# Mutating a nanobody against an archaeal SH3 domain-containing protein

The target is an SH3 domain-containing protein from unclassified Candidatus Bathyarchaeota.

Target sequence, possibly a single domain: MKRQRYRVVKEHRASFPYAMLASEGDEVTVGREDPEMPGWYWCKDGRGIEMWVPSTHLAIDGKKGKFTQDYNSTELDAAVGETVQRLGESLGWIECLNGQWRYGWIPLPKLEHLD

Starting nanobody, numbered sequentially like the target: QVQLVESGGGSVQAGGSLRLSCAASGYTLELLPVGWFRQAPGKEREGVAALFQEDDWIYYADSVKGRFTVSLDNAKNTVYLQMNSLKPEDTALYYCAALEITTTYRRRPRLKIYWGQGTQVTVSA

In silico complex, binder last:
């Protein structure tokens, strides 16, 4: 089964030095929506970790959210010209695997689809 | 229990060649990404080459492009690394590795890496 691949066309550097790791069913407090990235909410988990979470991964009821699937917020540092594979996609971001077997999210505008 | 056993390491003069082998048991490598990592003293482990055989993609680190070739023999369940034009900076402990990607329920990928014990490559000036 062949996964979609992308070429990195603009450098990406992770915005946070930490990550939120969540399992389906974990609860968060849902805060503000990102004004530039609709559907991404600033959430706080039970361990006190605060991070952007895509609404595709949450059931939201007011300020309460519950994960509907596992979530790893890690972003992937990427240099122009690298190839990455798509593992998933949510709200303008791609879950990627690079040739070094590192996982992380990259914004779709920084990627060019390869055939 | 997946077992990866490397062989073929040793000492060689700069400009020389070595071929590393990694035989796998307990798992069929045909459908997994497989490849080679290395770690020099005082440095972080880095990926050298990998086969994403179901995706028809071969990755090489920039430092080894044109000099190293990774390949898989499915009948022997063995991955190889042909290393040519070796340089002193290629000196490292080389690890065979296989990547298991599970996209089970909830569609979230899980990554598990199986590691070999490593084989030493030393390149003298």

All structures here are computer models, so read every effect on binding as a prediction rather than a measurement.

## Variant 1

Problem: The starting nanobody is the incumbent, the design to beat. In its CDR3, R106 forms a salt bridge with target E24, and R108 rests against target D70 and Y71. Do R106K and R108S make a better or a worse binder?

Solution: A better one, as predicted, and it becomes the incumbent. K106 keeps the salt bridge and adds a backbone hydrogen bond with target D70, while S108 hydrogen-bonds to the backbone of target Y71 and N72. Binder P109 and L111 also gain packing, suggesting that the loop settles more closely.

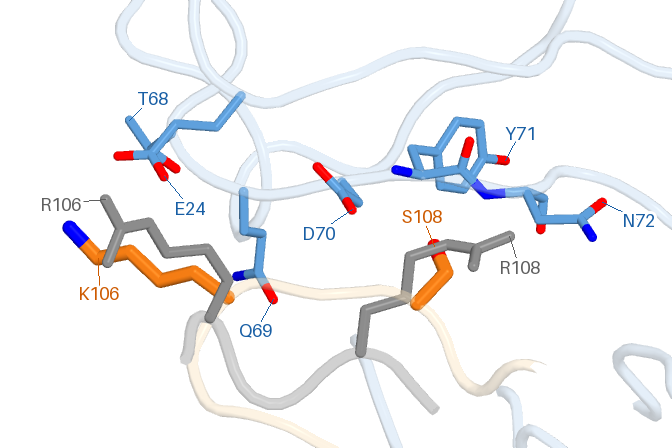
R106K and R108S with target E24 and T68 to N72, showing old side chains in gray, new ones in orange and target residues in blue. Throughout, dashed lines are the polar contacts of just the one model drawn; only those that persist from model to model count as bonds in the text.

## Variant 2

Problem: Binder V34 in CDR1 only grazes target W101, while A50 in CDR2 packs against it. Do V34G and A50G impair binding?

Solution: Yes, predicted binding is severely impaired, and the incumbent stays. G50 has no lasting target contact, and binder P33 also loses W101. Two glycines probably loosen the surface that holds this ring.

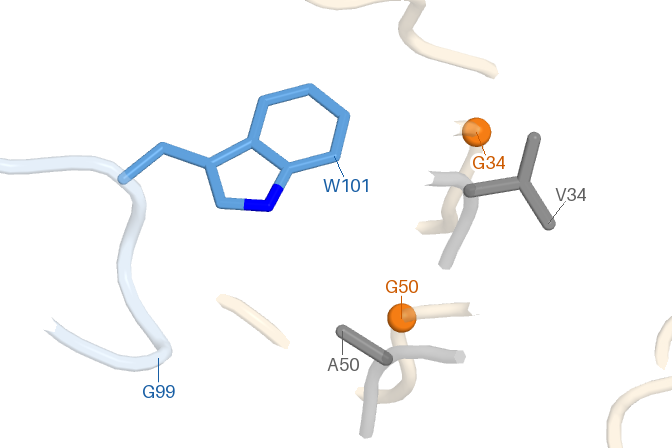
V34G and A50G with target G99 and W101.

## Variant 3

Problem: Binder G35 in CDR1 skims target W101, and L99 in CDR3 lies against target L97 and W101. Are G35S and L99M bad news for binding?

Solution: Yes, modelled binding suffers, so neither is kept. M99 retains both contacts and S35 reaches W101, but binder A50 loses it. The serine may crowd the ring.

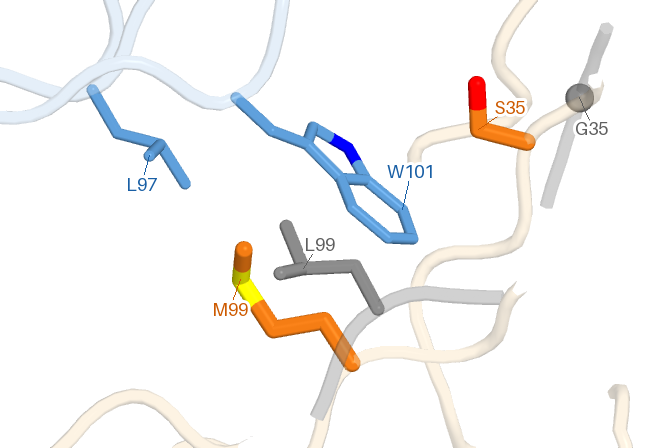
G35S and L99M with target L97 and W101.

## Variant 4

Problem: In the binder's CDR2, E54 hydrogen-bonds to the backbone of target M1. Y59 covers target G99 and Q100, hydrogen-bonding to the latter. Do E54R and Y59L favor or disfavor complex formation?

Solution: It is predicted to be strongly disfavored, and the incumbent stands. No reliable bound arrangement emerges, so explanations are tentative. Leucine lacks tyrosine's hydroxyl, and arginine may be repelled by target K2 and R3.

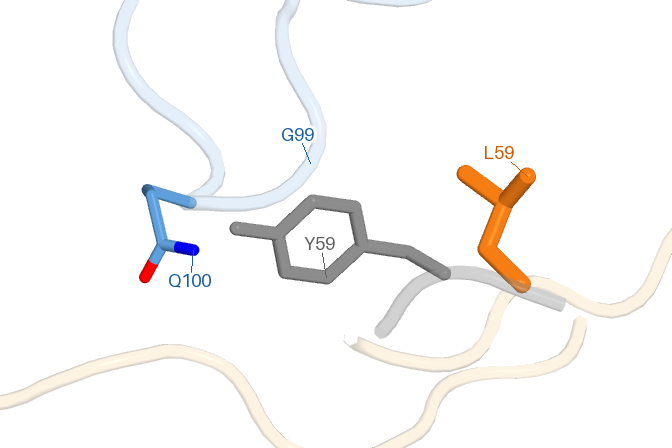
Y59L with target G99 and Q100.

## Variant 5

Problem: Binder F52 in CDR2 packs against target Q85, G99 and W101. Nearby D55 hydrogen-bonds to target Q85 and the R3 backbone. Do F52G and D55G reduce binding?

Solution: Yes, they reduce predicted binding and are dropped. Neither glycine keeps a steady hold on the target, so the loss of aromatic packing and hydrogen bonds is the likely cost.

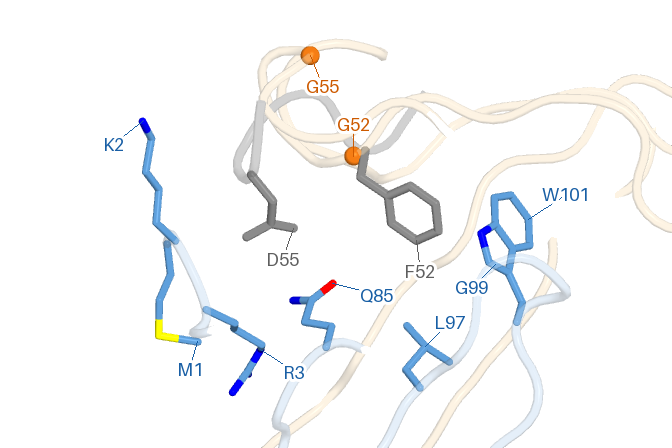
F52G and D55G with target M1 to R3, Q85, L97, G99 and W101.

## Variant 6

Problem: Binder D55 has its hydrogen bonds to target R3 and Q85, and A98 in CDR3 hardly reaches target W101. Would you judge the variant with D55L and A98L a better or a worse binder?

Solution: A much worse binder in the prediction, leaving the incumbent in place. Its position on the target is too uncertain to assign contacts. L55 cannot hydrogen-bond through its side chain, and L98 may be too bulky for the loop's base.

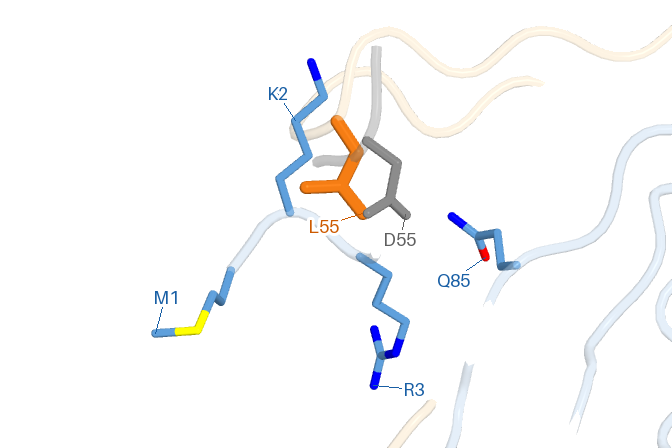
D55L, laid onto the incumbent's pose, with target M1 to R3 and Q85.

## Variant 7

Problem: Binder D55 bonds to target R3 and Q85, while P109 in CDR3 sits against target L87, E95 and Y103. Do D55T and P109R impair binding?

Solution: No, predicted binding is left about intact, and the incumbent remains. T55 preserves the Q85 hydrogen bond, suggesting that a small polar residue can suffice. R109 forms a salt bridge with target E95 but approaches the like-charged target R3, so gains and losses may cancel.

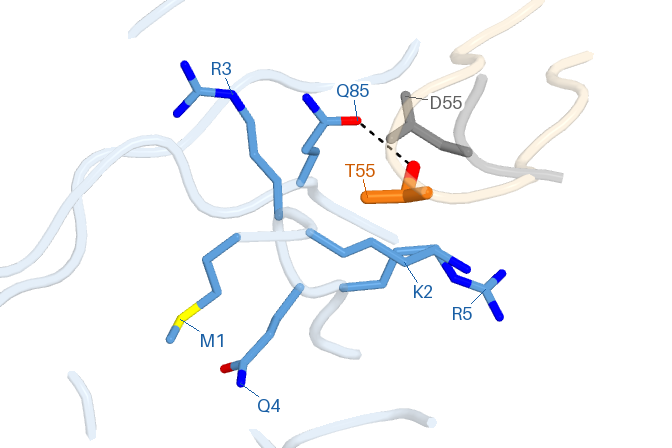
D55T with target M1 to R5 and Q85.

## Variant 8

Problem: Binder F52 contacts target Q85, G99 and W101, and R107 in CDR3 forms a salt bridge with target D70. Are F52L and R107G bad news?

Solution: Yes, predicted binding suffers badly, and both are discarded. L52 only brushes W101, and G107 offers a backbone hydrogen bond to target Q69 in place of the salt bridge. Either loss could be responsible.

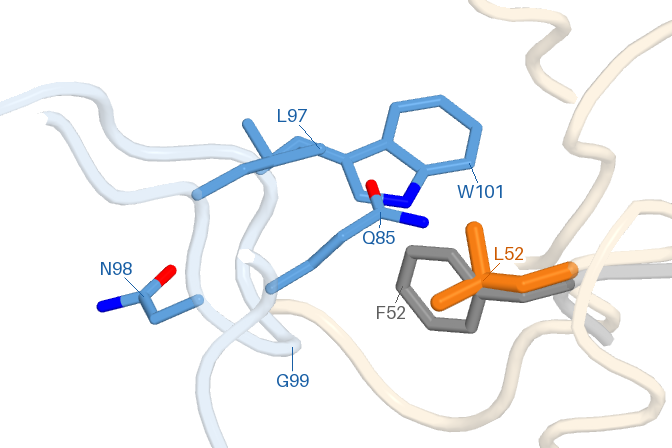
F52L with target Q85, L97 to G99 and W101.

## Variant 9

Problem: Binder T103 in CDR3 makes only glancing contact with target R3. Does T103S favor or disfavor complex formation?

Solution: Neither; predicted formation is essentially unaffected, and threonine stays. S103 merely grazes target L87, so threonine's extra methyl group apparently contributes little.

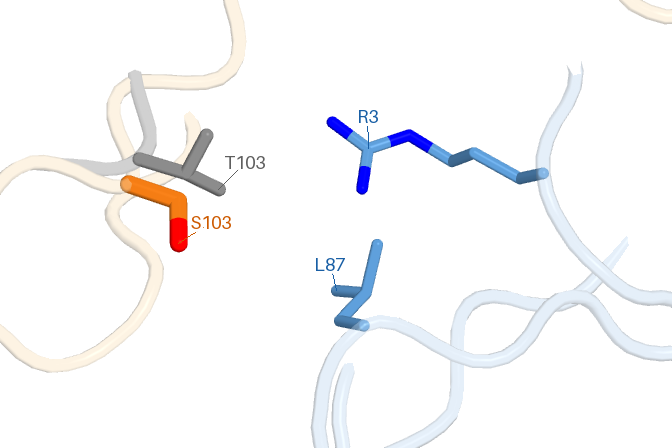
T103S with target R3 and L87.

## Variant 10

Problem: Binder A50 lies against target W101, and L111 in CDR3 against target L97. Do A50I and L111I reduce binding?

Solution: Yes, computed binding falls sharply, and the incumbent holds. I50 still meets W101 and I111 moves to target Y103, but binder W57 loses target G99 and binder L99 loses target L97. The branched side chains may push neighbors out of place.

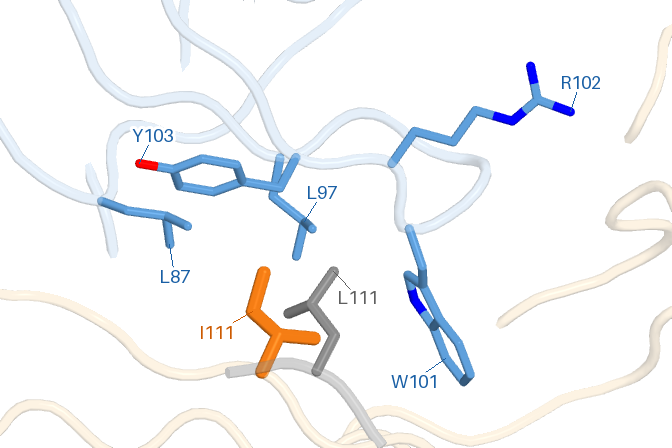
L111I with target L87, L97 and W101 to Y103.

## Variant 11

Problem: Binder P33 in CDR1 packs against target W101, and P109 against target L87, E95 and Y103. Do P33N and P109V give a better or a worse binder?

Solution: A better predicted binder, and the new incumbent. N33 keeps W101, and V109 keeps L87. Binder E54 and D55 gain salt bridges with target R3 and R5, respectively, although some packing on target Q85 is lost. Removing the prolines may let the loops adjust, but neither mutation can be credited alone.

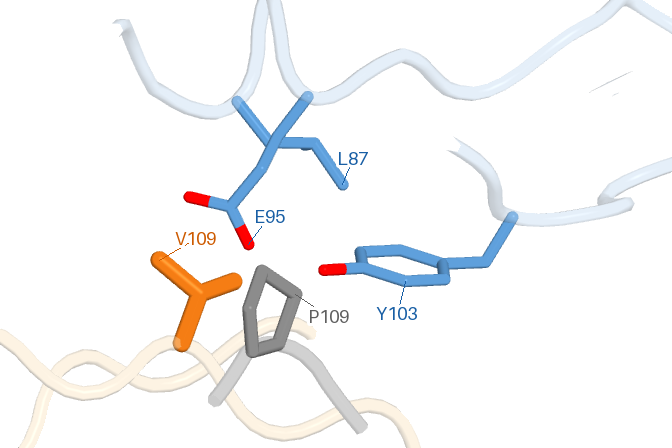
P109V with target L87, E95 and Y103.

## Variant 12

Problem: Binder L99 rests on target W101, and R110 in CDR3 forms a salt bridge with target D70. Do L99E and R110K impair binding?

Solution: Yes, predicted binding is heavily impaired, so neither is retained. E99 still touches W101, but burying a charge against that ring is probably costly. K110 scarcely reaches D70.

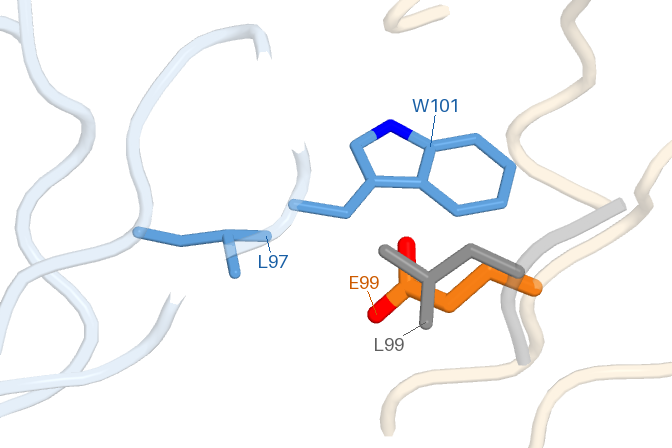
L99E with target L97 and W101.

## Variant 13

Problem: Binder Y59 packs on target G99 and hydrogen-bonds to target Q100, while L111 now contacts target Y103. Are Y59R and L111M bad news for binding?

Solution: Yes, very bad news in the model, and the incumbent stays. M111 adds contact with target L97, but R59 loses the Q100 bond and binder W57 slips off G99. Tyrosine may help seat CDR2 on this target loop.

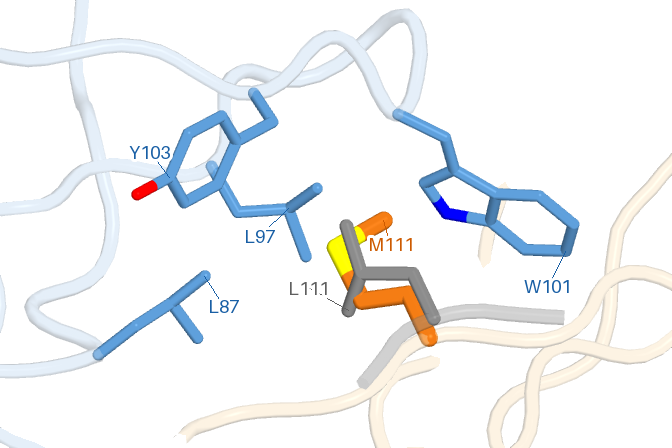
L111M with target L87, L97, W101 and Y103.

## Variant 14

Problem: Binder S108 touches target D70 and hydrogen-bonds to its backbone, and L111 meets target Y103. Do S108R and L111F favor or disfavor the complex?

Solution: It is predicted to be disfavored, and both are dropped. R108 forms salt bridges with target E24 and D70, and F111 reaches target L87, which binder V109 loses. The larger residues may disturb the loop's fit despite their added contacts.

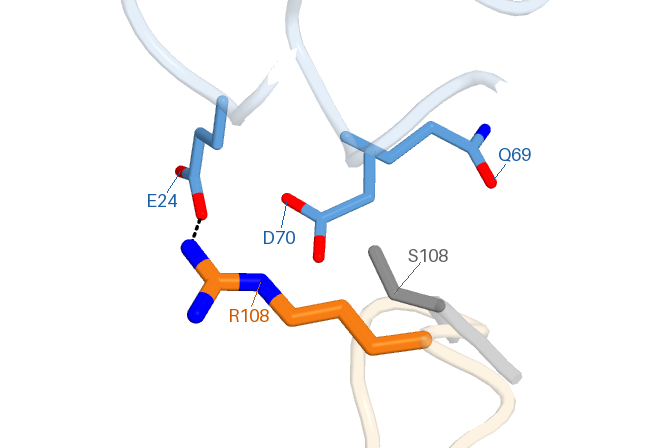
S108R with target E24, Q69 and D70.

## Variant 15

Problem: Binder D55 now forms a salt bridge with target R5 and a hydrogen bond with target Q85. Y59 contacts target G99 and Q100. Do D55W and Y59H reduce binding?

Solution: Yes, they lower expected binding, and the incumbent remains. W55 spreads across target R3 to R5, Q85, L87 and L97 but gives up both of aspartate's bonds, and H59 loses Q100. Broader packing apparently cannot replace these polar interactions.

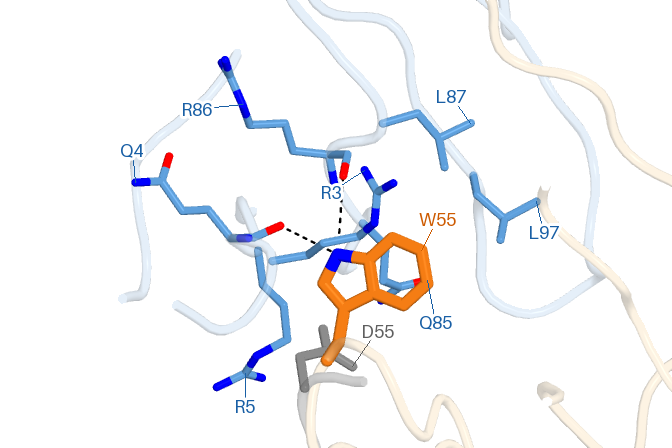
D55W with target R3 to R5, Q85 to L87 and L97.

## Variant 16

Problem: Binder D56 in CDR2 forms a salt bridge with target K2, as R110 does with target D70. Do D56N and R110Y make a better or a worse binder?

Solution: Neither; predicted binding stays comparable, and the incumbent is kept. N56 has no persistent contact, while Y110 packs against D70 and hydrogen-bonds to it. Neither salt bridge appears essential.

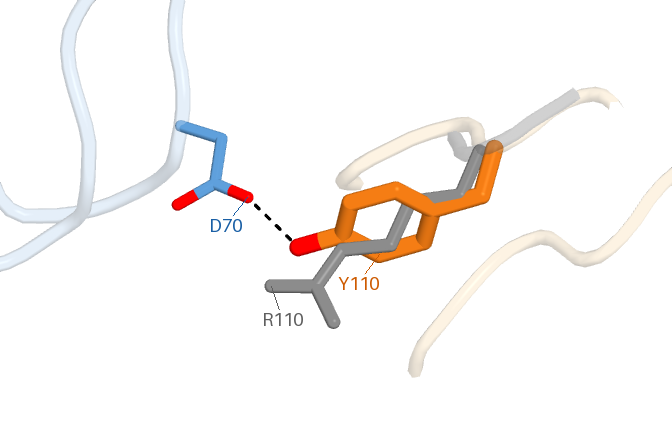
R110Y with target D70.

## Variant 17

Problem: Binder G35 lies just at the edge of target W101, and I101 in CDR3 packs against target L87. Do G35S and I101L impair binding?

Solution: Yes, modelled binding is impaired, so neither is adopted. L101 only skims L87. As in variant 3, S35 meets W101 while binder A50 loses it, which again suggests crowding, though G35S is never tested alone.

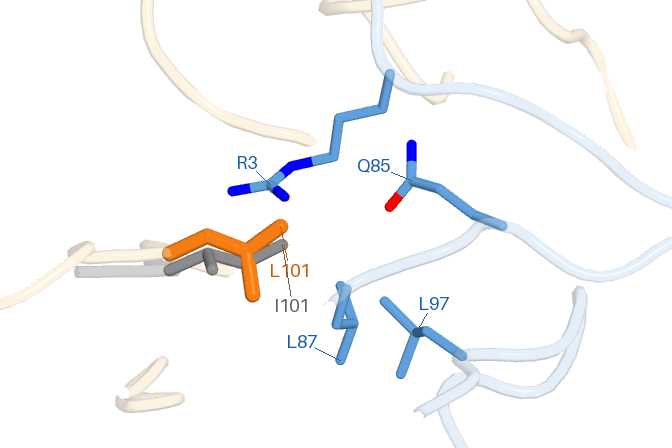
I101L with target R3, Q85, L87 and L97.

## Variant 18

Problem: Binder T103 has no steady target contact in the incumbent. Is T103I bad news for binding?

Solution: No, good news: predicted binding rises, and this becomes the incumbent. I103 packs against target L87. Since serine changes little here, the gain probably comes from a larger nonpolar side chain reaching that leucine.

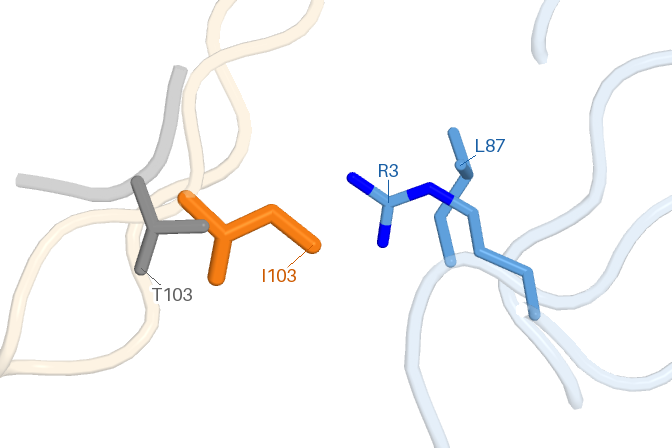
T103I with target R3 and L87.

## What the predictions favor

The best design carries P33N, T103I, R106K, R108S and P109V. Its interface is confidently modelled, and it is predicted to bind far better than the starting nanobody.

Its sequence: QVQLVESGGGSVQAGGSLRLSCAASGYTLELLNVGWFRQAPGKEREGVAALFQEDDWIYYADSVKGRFTVSLDNAKNTVYLQMNSLKPEDTALYYCAALEITITYKRSVRLKIYWGQGTQVTVSA

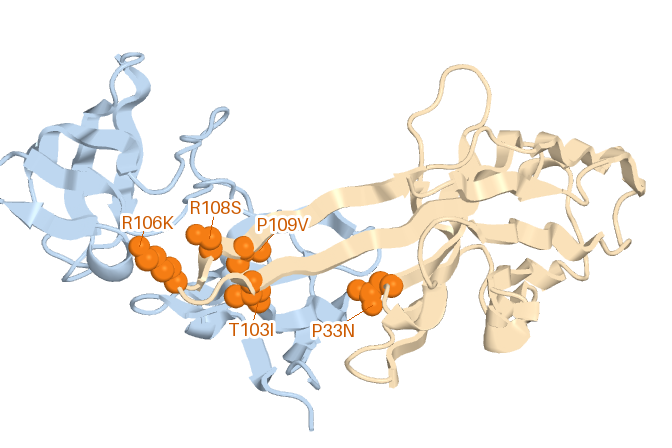
The whole final complex, with the target pale blue, the binder pale orange and side chains that differ from the start as orange spheres.

Because most mutations come in pairs, most preferences at single positions are inferences. The predictions favor a snug, largely nonpolar pocket for target W101, lined by binder N33, F37, A50, F52, A97, L99 and I113. Keep glycine at 35, alanine at 50, the ring at 52 and leucine at 99, and avoid adding bulk or charge.

Target G99 and Q100 suit the aromatic binder residues W57 and Y59, with hydrogen bonds to Q100 from Y59 and the G47 backbone. Every variant replacing Y59 fares worse. Target R3 and R5 suit acidic partners at binder 54 and 55, where a small polar residue at 55 can also bond to target Q85.

Target L87 favors branched nonpolar side chains at binder 101, 103 and 109, with I103 the only gain isolated to one mutation. Beside target Y103, binder 111 is best left as leucine. At target E24 and D70, the models favor binder K106, a small S108, and a residue at 110 that reaches D70, whether arginine or tyrosine. Avoid enlarging side chains for extra contacts when they displace neighbors or cost existing hydrogen bonds.